# Designing a minibinder against an archaeal molybdopterin oxidoreductase

Target, molybdopterin oxidoreductase: MKNEIICISCPLGCYLTVNHNQNKLKNVIGNRCSLGLNYAKKEILNPERTLTTTVKVSNGNLPLVSVKTSQPIPKNKIFSAMKLLAKIKIDAPVEIGEKIIQNIFDTNANVIATKNIIKMKK

Starting binder: MSNDDMVREAMELEGMPDEVAGNLFHLVEEGLTDDEREAILQGIRQGAPAAERVINALVAKKFQ

Backbone model:
Amino acid sequence: MKNEIICISCPLGCYLTVNHNQNKLKNVIGNRCSLGLNYAKKEILNPERTLTTTVKVSNGNLPLVSVKTSQPIPKNKIFSAMKLLAKIKIDAPVEIGEKIIQNIFDTNANVIATKNIIKMKK
Amino acid sequence: MSNDDMVREAMELEGMPDEVAGNLFHLVEEGLTDDEREAILQGIRQGAPAAERVINALVAKKFQ
Repeated sequence: MKNEIICISCPLGCYLTVNHNQNKLKNVIGNRCSLGLNYAKKEILNPERTLTTTVKVSNGNLPLVSVKTSQPIPKNKIFSAMKLLAKIKIDAPVEIGEKIIQNIFDTNANVIATKNIIKMKK
Repeated sequence: MSNDDMVREAMELEGMPDEVAGNLFHLVEEGLTDDEREAILQGIRQGAPAAERVINALVAKKFQ
């Protein structure tokens, strides 16, 4: 496989050609320093993105609360994170910014609420 | 096909919102009848808009 990316690790902005075989880096062309090589490895081998999903809420005015990860997490952990969060039920009230899970799967990301949910009477 | 495989397939649809895929996980955890599961699979085969409509309808029914 061959990907073309622009290195943002330094002001030179090297145009990198990255050859890889799924999860193995074969070579990098166009880097002028070790920062370019390290950048290419990170971008190709360990892609990340922010997860946005929902968590079940008991005793709230809504049965589900929107949540997100506090920072990007590895793409290969997104499915597992959603599955874990689907098994969790939290009790109202829920405040925006409340930590649902700290350091999910050792990613240094927390899962935080993005909506308020008020407590409903039994 | 397993419920995990079904959710993975939904997540990979072009244009599928993460929140809708997360709601599919909630439906799986709540439990699906064979008819509900088949409706979801048919929606997935048609694409993200169809899958989203089925998933949203089931969420409204089951979570009120």

All structures and binding effects below were predicted by a model, and experiments might show something different.

## D18Y

The first swap put tyrosine in place of Asp18, on the binder's second helix. The aspartate had formed a salt bridge with target Arg49 and rested against Met82.

The result was a predicted gain, and this candidate became the baseline. Tyr18 lay against target Leu51, Ile78 and Met82, while binder Glu19 gained a backbone-to-backbone hydrogen bond with target Thr52. Covering this hydrophobic patch was probably worth more than the salt bridge.

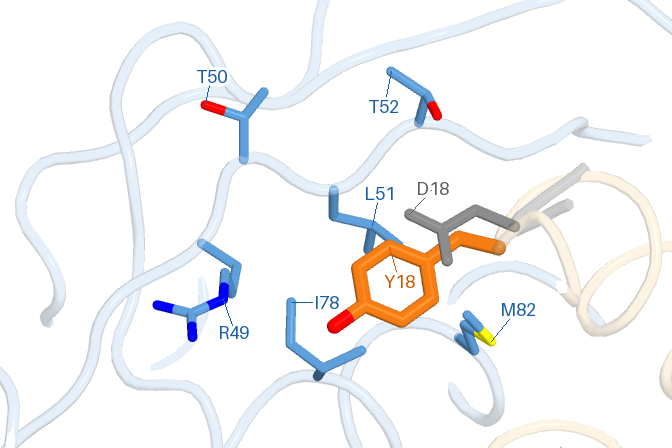
D18Y, with the old side chain in gray, the new one in orange, and target residues including Arg49, Leu51, Ile78 and Met82 in blue. These views use one predicted model apiece and draw its polar contacts as dashes; only those that persist from model to model count as bonds in the text.

## Y18A

Binder Tyr18, which covered target Leu51, Ile78 and Met82, was changed to alanine.

A predicted loss followed, so tyrosine stayed. Ala18 touched only target Thr52, and the backbone hydrogen bond from binder Glu19 disappeared. This suggested that tyrosine had helped through its bulk, beyond simply removing a charge.

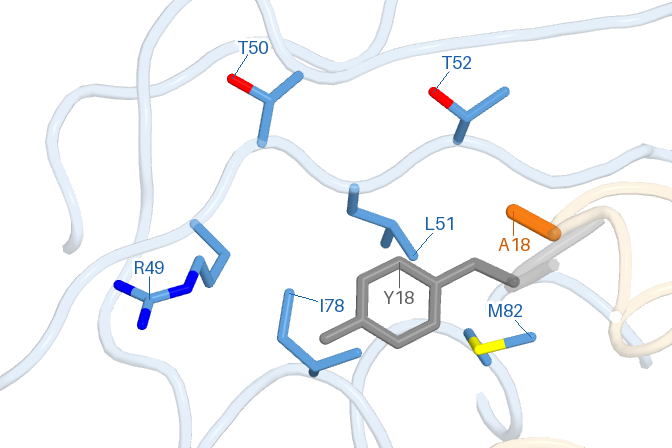
Y18A beside target Leu51, Thr52, Ile78 and Met82.

## H26Y

Tyrosine replaced His26, farther along the binder's second helix. The histidine had hydrogen-bonded to both the backbone and side chain of target Thr54 and touched Val55, Leu64 and Ala86.

Predicted binding was about level, and the baseline stood. Tyr26 preserved the bonds to Thr54 and traded target Val55 for Lys56, though binder Asn23 lost its own bond to Thr54. Another polar ring could apparently do much the same job.

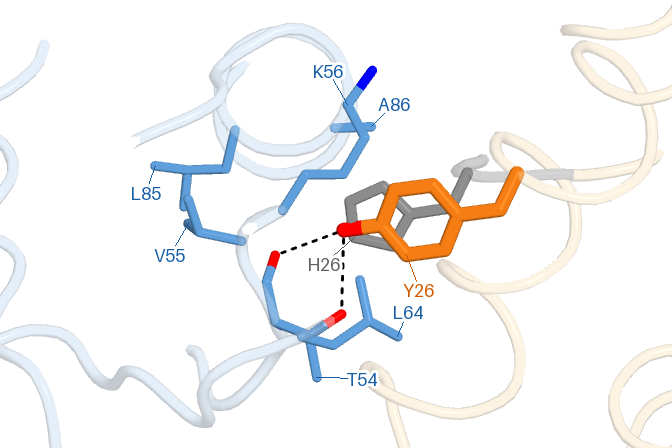
H26Y among target Thr54, Val55, Lys56, Leu64 and Ala86.

## R8K+P49E

This candidate changed binder Arg8, which leaned on target Phe79 from the first helix, and binder Pro49, a fourth-helix residue without lasting target contact.

The pair gave a predicted loss and was dropped. Lys8 still met Phe79, and Glu49 stayed off the interface, so the contacts did not explain the result or single out either swap.

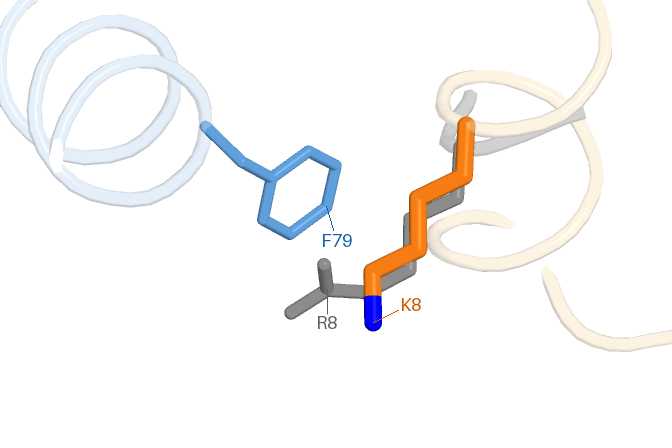
R8K next to target Phe79.

## H26F

Phenylalanine took the place of binder His26, the hydrogen-bonding partner of target Thr54.

The predicted loss was large, and histidine was retained. Phe26 touched target Lys56 and Leu64 but no longer engaged Thr54 or Ala86. Since phenylalanine differs from the tolerated tyrosine only by a hydroxyl, a ring here probably needed a polar group to pair with Thr54.

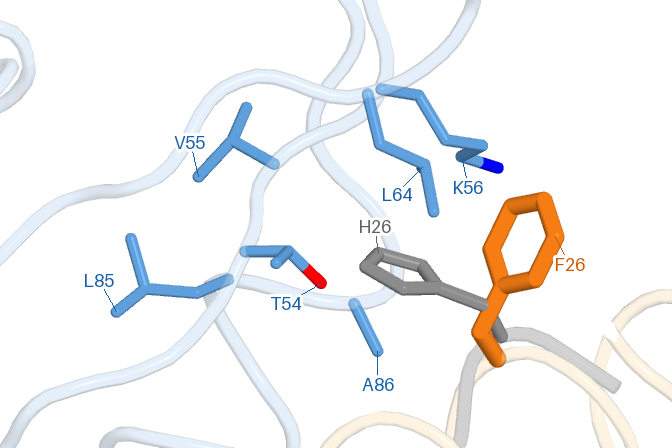
H26F with target Thr54, Lys56, Leu64 and Ala86.

## M11H

On the binder's first helix, Met11 lay against target Phe79 and Met82. It was swapped for histidine.

This brought a large predicted loss, leaving the baseline unchanged. His11 kept contact with Met82 but lost Phe79. A flexible, nonpolar chain likely fitted this greasy surface better than a rigid, polar ring.

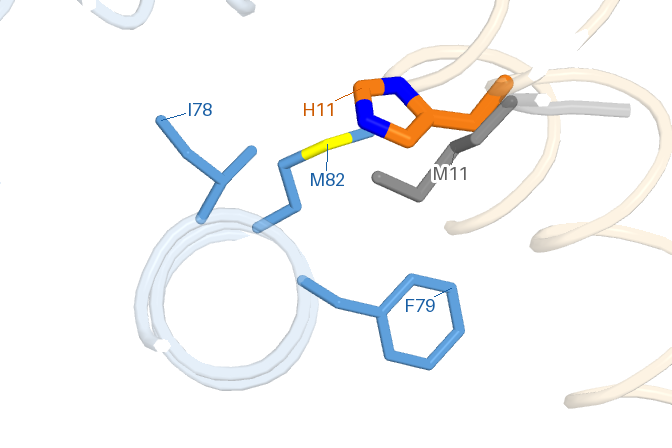
M11H near target Ile78, Phe79 and Met82.

## F25Y+H26M

Neighbours on the binder's second helix changed together. Phe25 had spanned target Phe79, Met82, Lys83 and Ala86, while His26 had bonded to target Thr54.

There was little predicted change, and neither swap was kept. Tyr25 lost Met82, Met26 touched Thr54 without hydrogen bonds, and binder Glu30 gained a salt bridge with target Lys56. The bonds to Thr54 thus seemed replaceable, perhaps by flexible packing or the new charge pair, although the swaps could have masked each other.

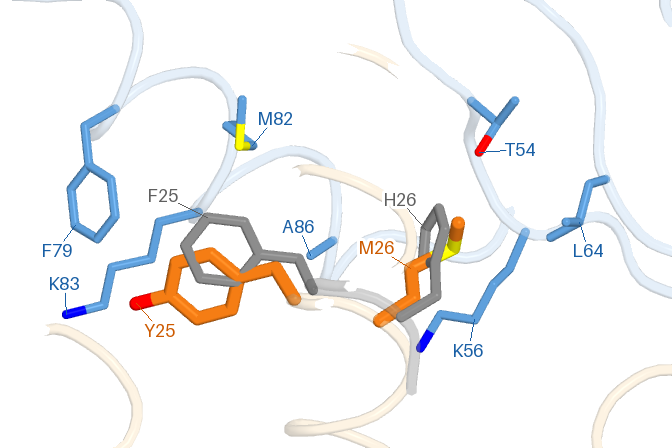
F25Y+H26M facing target Thr54, Lys56, Leu64, Phe79, Met82, Lys83 and Ala86.

## D4H+N23L

Histidine replaced binder Asp4, a first-helix residue that touched target Phe79 and formed a salt bridge with Lys83. Leucine replaced binder Asn23, which hydrogen-bonded to target Thr54 from the second helix.

Together they produced a predicted gain and joined Tyr18 in the baseline. His4 rested on Lys83, Leu23 only grazed target Thr54 and Leu64, and binder Tyr18 now also reached target Arg49. The lost polar links were apparently dispensable, but neither swap could be credited alone.

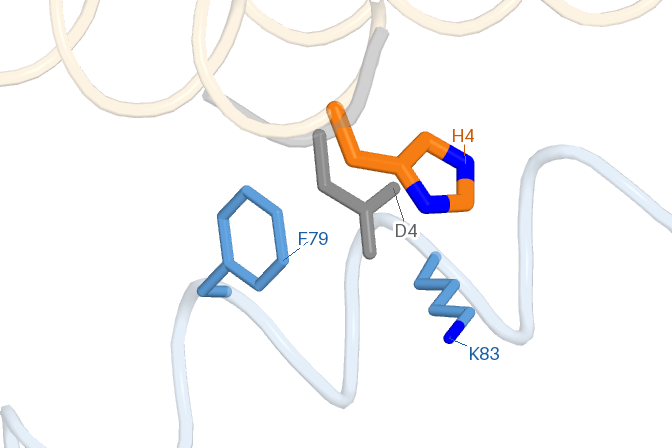
D4H alongside target Phe79 and Lys83.

## D34E

Asp34, on the binder's third helix, had no persistent contact with the target and was lengthened to glutamate.

The candidate was set aside after a large predicted loss. Glu34 made no lasting contact either, so the interface offered no explanation. An effect on the binder's own fold was possible.

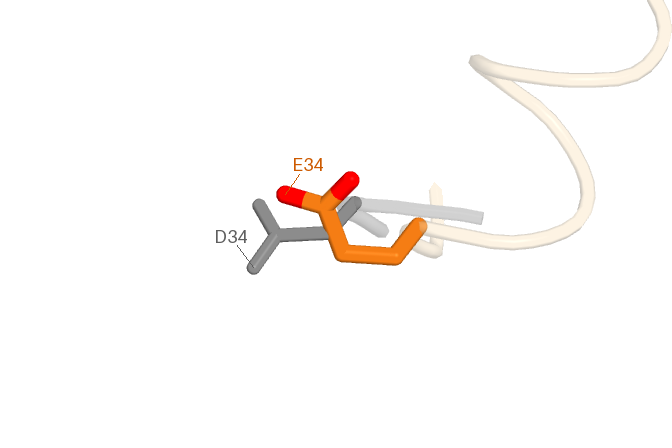
D34E, with no target residue near enough to draw.

## H4Q+H26F

Binder His4, which rested on target Lys83, became glutamine, and binder His26, bonded to target Thr54, became phenylalanine.

A large predicted loss kept both histidines in the baseline. The binder's placement was too uncertain for new contacts to be read. H26F had been costly alone and may have sufficed here, leaving the effect of Gln4 unknown.

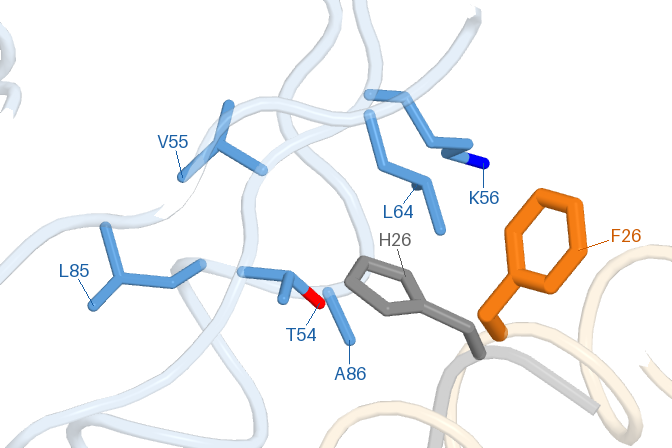
H26F shown with target Thr54, Val55, Leu64 and Ala86.

## E29R+V59R

Arginine replaced both binder Glu29 and Val59. From the second helix, Glu29 had touched target Ala86 and formed a salt bridge with Lys87. From the fourth, Val59 had brushed target Leu64.

The outcome was a predicted loss, and neither swap was adopted. Arg29 hydrogen-bonded to the backbone of Ala86 but lacked the salt bridge, and Arg59 remained marginal. Binder Tyr18 and Ala21 also lost target Met82. Positive charge beside Lys87 may have hurt, though this was not tested alone.

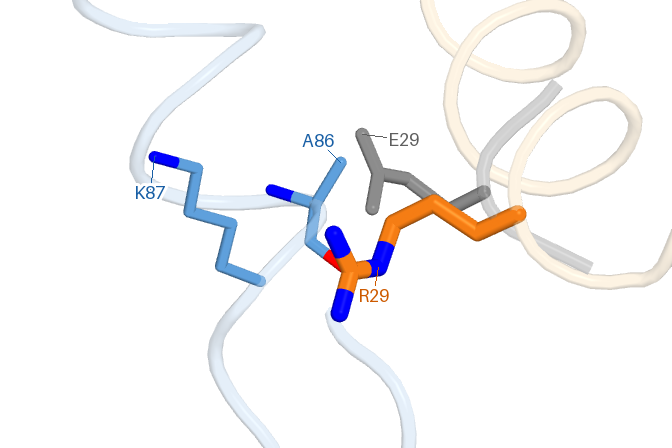
E29R beside target Ala86 and Lys87.

## P49S

Serine was introduced at Pro49, which sat on the binder's fourth helix without a regular target partner.

A predicted gain carried this swap into the baseline. Ser49 also stayed clear of the target, so contacts did not account for it. Serine may have suited the local backbone better. Removing proline was no guarantee of a gain, as R8K+P49E had shown.

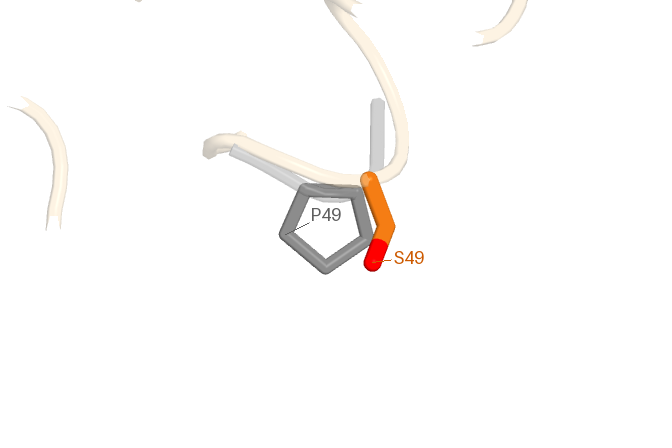
P49S, with no target residue within drawing range.

## H4D+Y18D

Two binder positions returned to aspartate. His4 had touched target Lys83, and Tyr18 had covered target Arg49, Leu51, Ile78 and Met82.

The reversal led to a predicted loss and was discarded. Asp4 recovered its salt bridge with Lys83, but Asp18 reached only Leu51 and Met82. Given the earlier single swaps at position 18, the missing ring was a likely contributor.

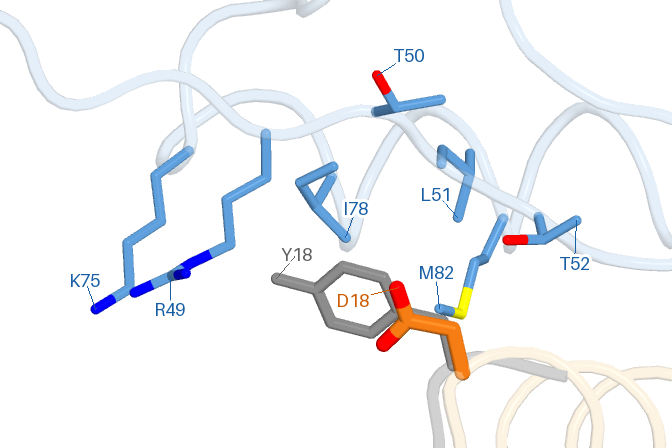
Y18D among target Arg49, Leu51, Ile78 and Met82.

## E29P+F63L

Proline replaced binder Glu29, the salt-bridge partner of target Lys87. Leucine replaced binder Phe63, a loop residue lying against target Lys56, Pro63 and Leu64.

This candidate showed a large predicted loss, and the baseline held. Pro29 had no stable target contact, Leu63 merely skimmed Pro63 and Leu64, and binder Tyr18 and Ala21 parted from target Met82. Proline may have distorted the second helix while leucine covered less surface, but their shares could not be separated.

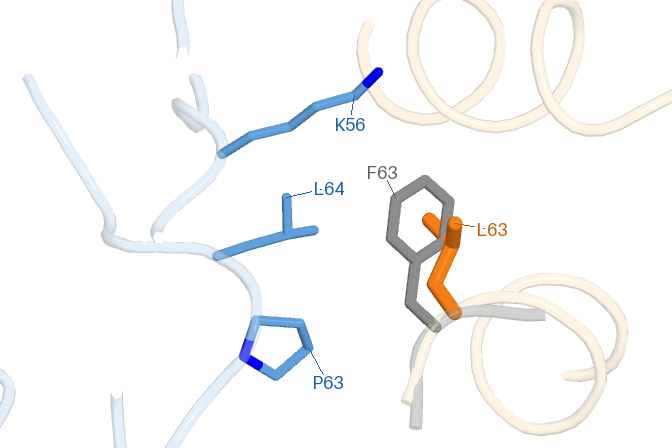
F63L near target Lys56, Pro63 and Leu64.

## H26L

Binder His26, which bonded to target Thr54 and touched Val55, Leu64 and Ala86, was swapped for leucine.

Histidine stayed, because the swap gave a predicted loss. Leu26 met target Thr54, Lys56, Leu64 and Ala86 without hydrogen bonds, and binder Glu29 lost its salt bridge to target Lys87. Unlike the Met26 candidate, this one gained no charge pair that might have offset the missing bonds.

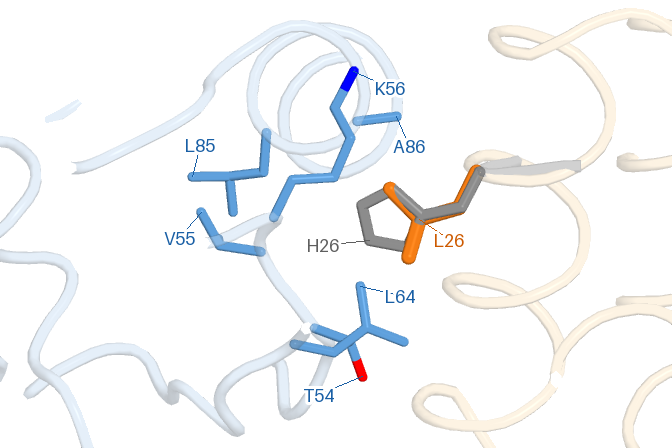
H26L with target Thr54, Val55, Lys56, Leu64 and Ala86.

## R8E+G43A

Binder Arg8, which leaned on target Phe79, became glutamate. Binder Gly43, on the third helix and off the interface, became alanine.

A large predicted loss ruled out the pair. Glu8 still touched Phe79, Ala43 found no target partner, and binder Glu29 no longer nestled against target Lys87. These modest changes did not explain so large an effect. Either the charge reversal or strain from replacing glycine could have contributed.

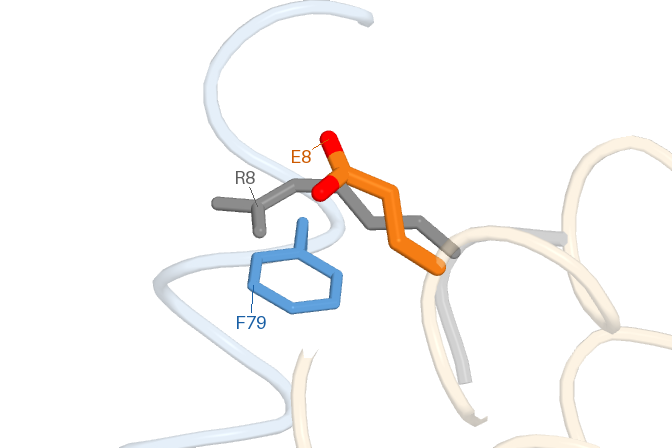
R8E beside target Phe79.

## The final design and what the target favored

The best design carried D4H+D18Y+N23L+P49S and showed a large predicted gain over the start, with a confidently modelled interface.

Final binder: MSNHDMVREAMELEGMPYEVAGLLFHLVEEGLTDDEREAILQGIRQGASAAERVINALVAKKFQ

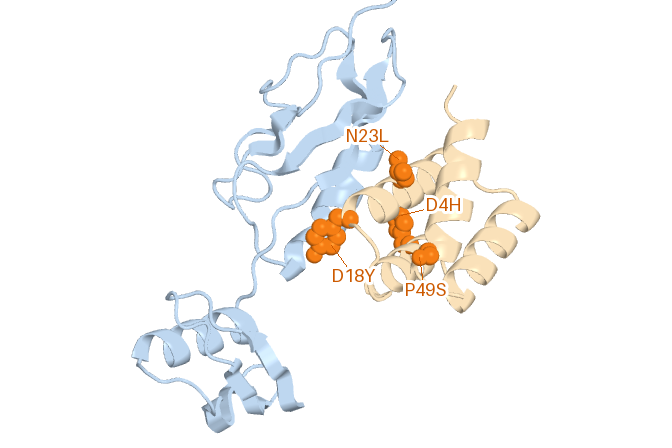
The final complex, with the target in pale blue, the binder in pale orange, and side chains that differ from the start as orange spheres.

The predictions favored broad nonpolar coverage of target Leu51, Ile78, Phe79 and Met82. A large ring at binder position 18 and methionine at 11 had the clearest support, and binder Val7, Arg8, Ala21 and Phe25 completed that face.

Near target Thr54, they favored a hydrogen-bonding ring at binder position 26, either histidine or tyrosine. Methionine was tolerated in its one test, alongside F25Y. Paired swaps gave more tentative support to binder His4 with Leu23, and to keeping arginine at 8, an acid at 29 opposite target Lys87, and an aromatic ring at 63 against target Pro63 and Leu64.

The predictions disfavored alanine or aspartate at binder position 18, histidine at 11, phenylalanine or leucine at 26, and possibly arginine or proline at 29. Away from the interface they preferred Ser49 and Asp34, so even a conservative swap at a distant binder position could not be assumed neutral.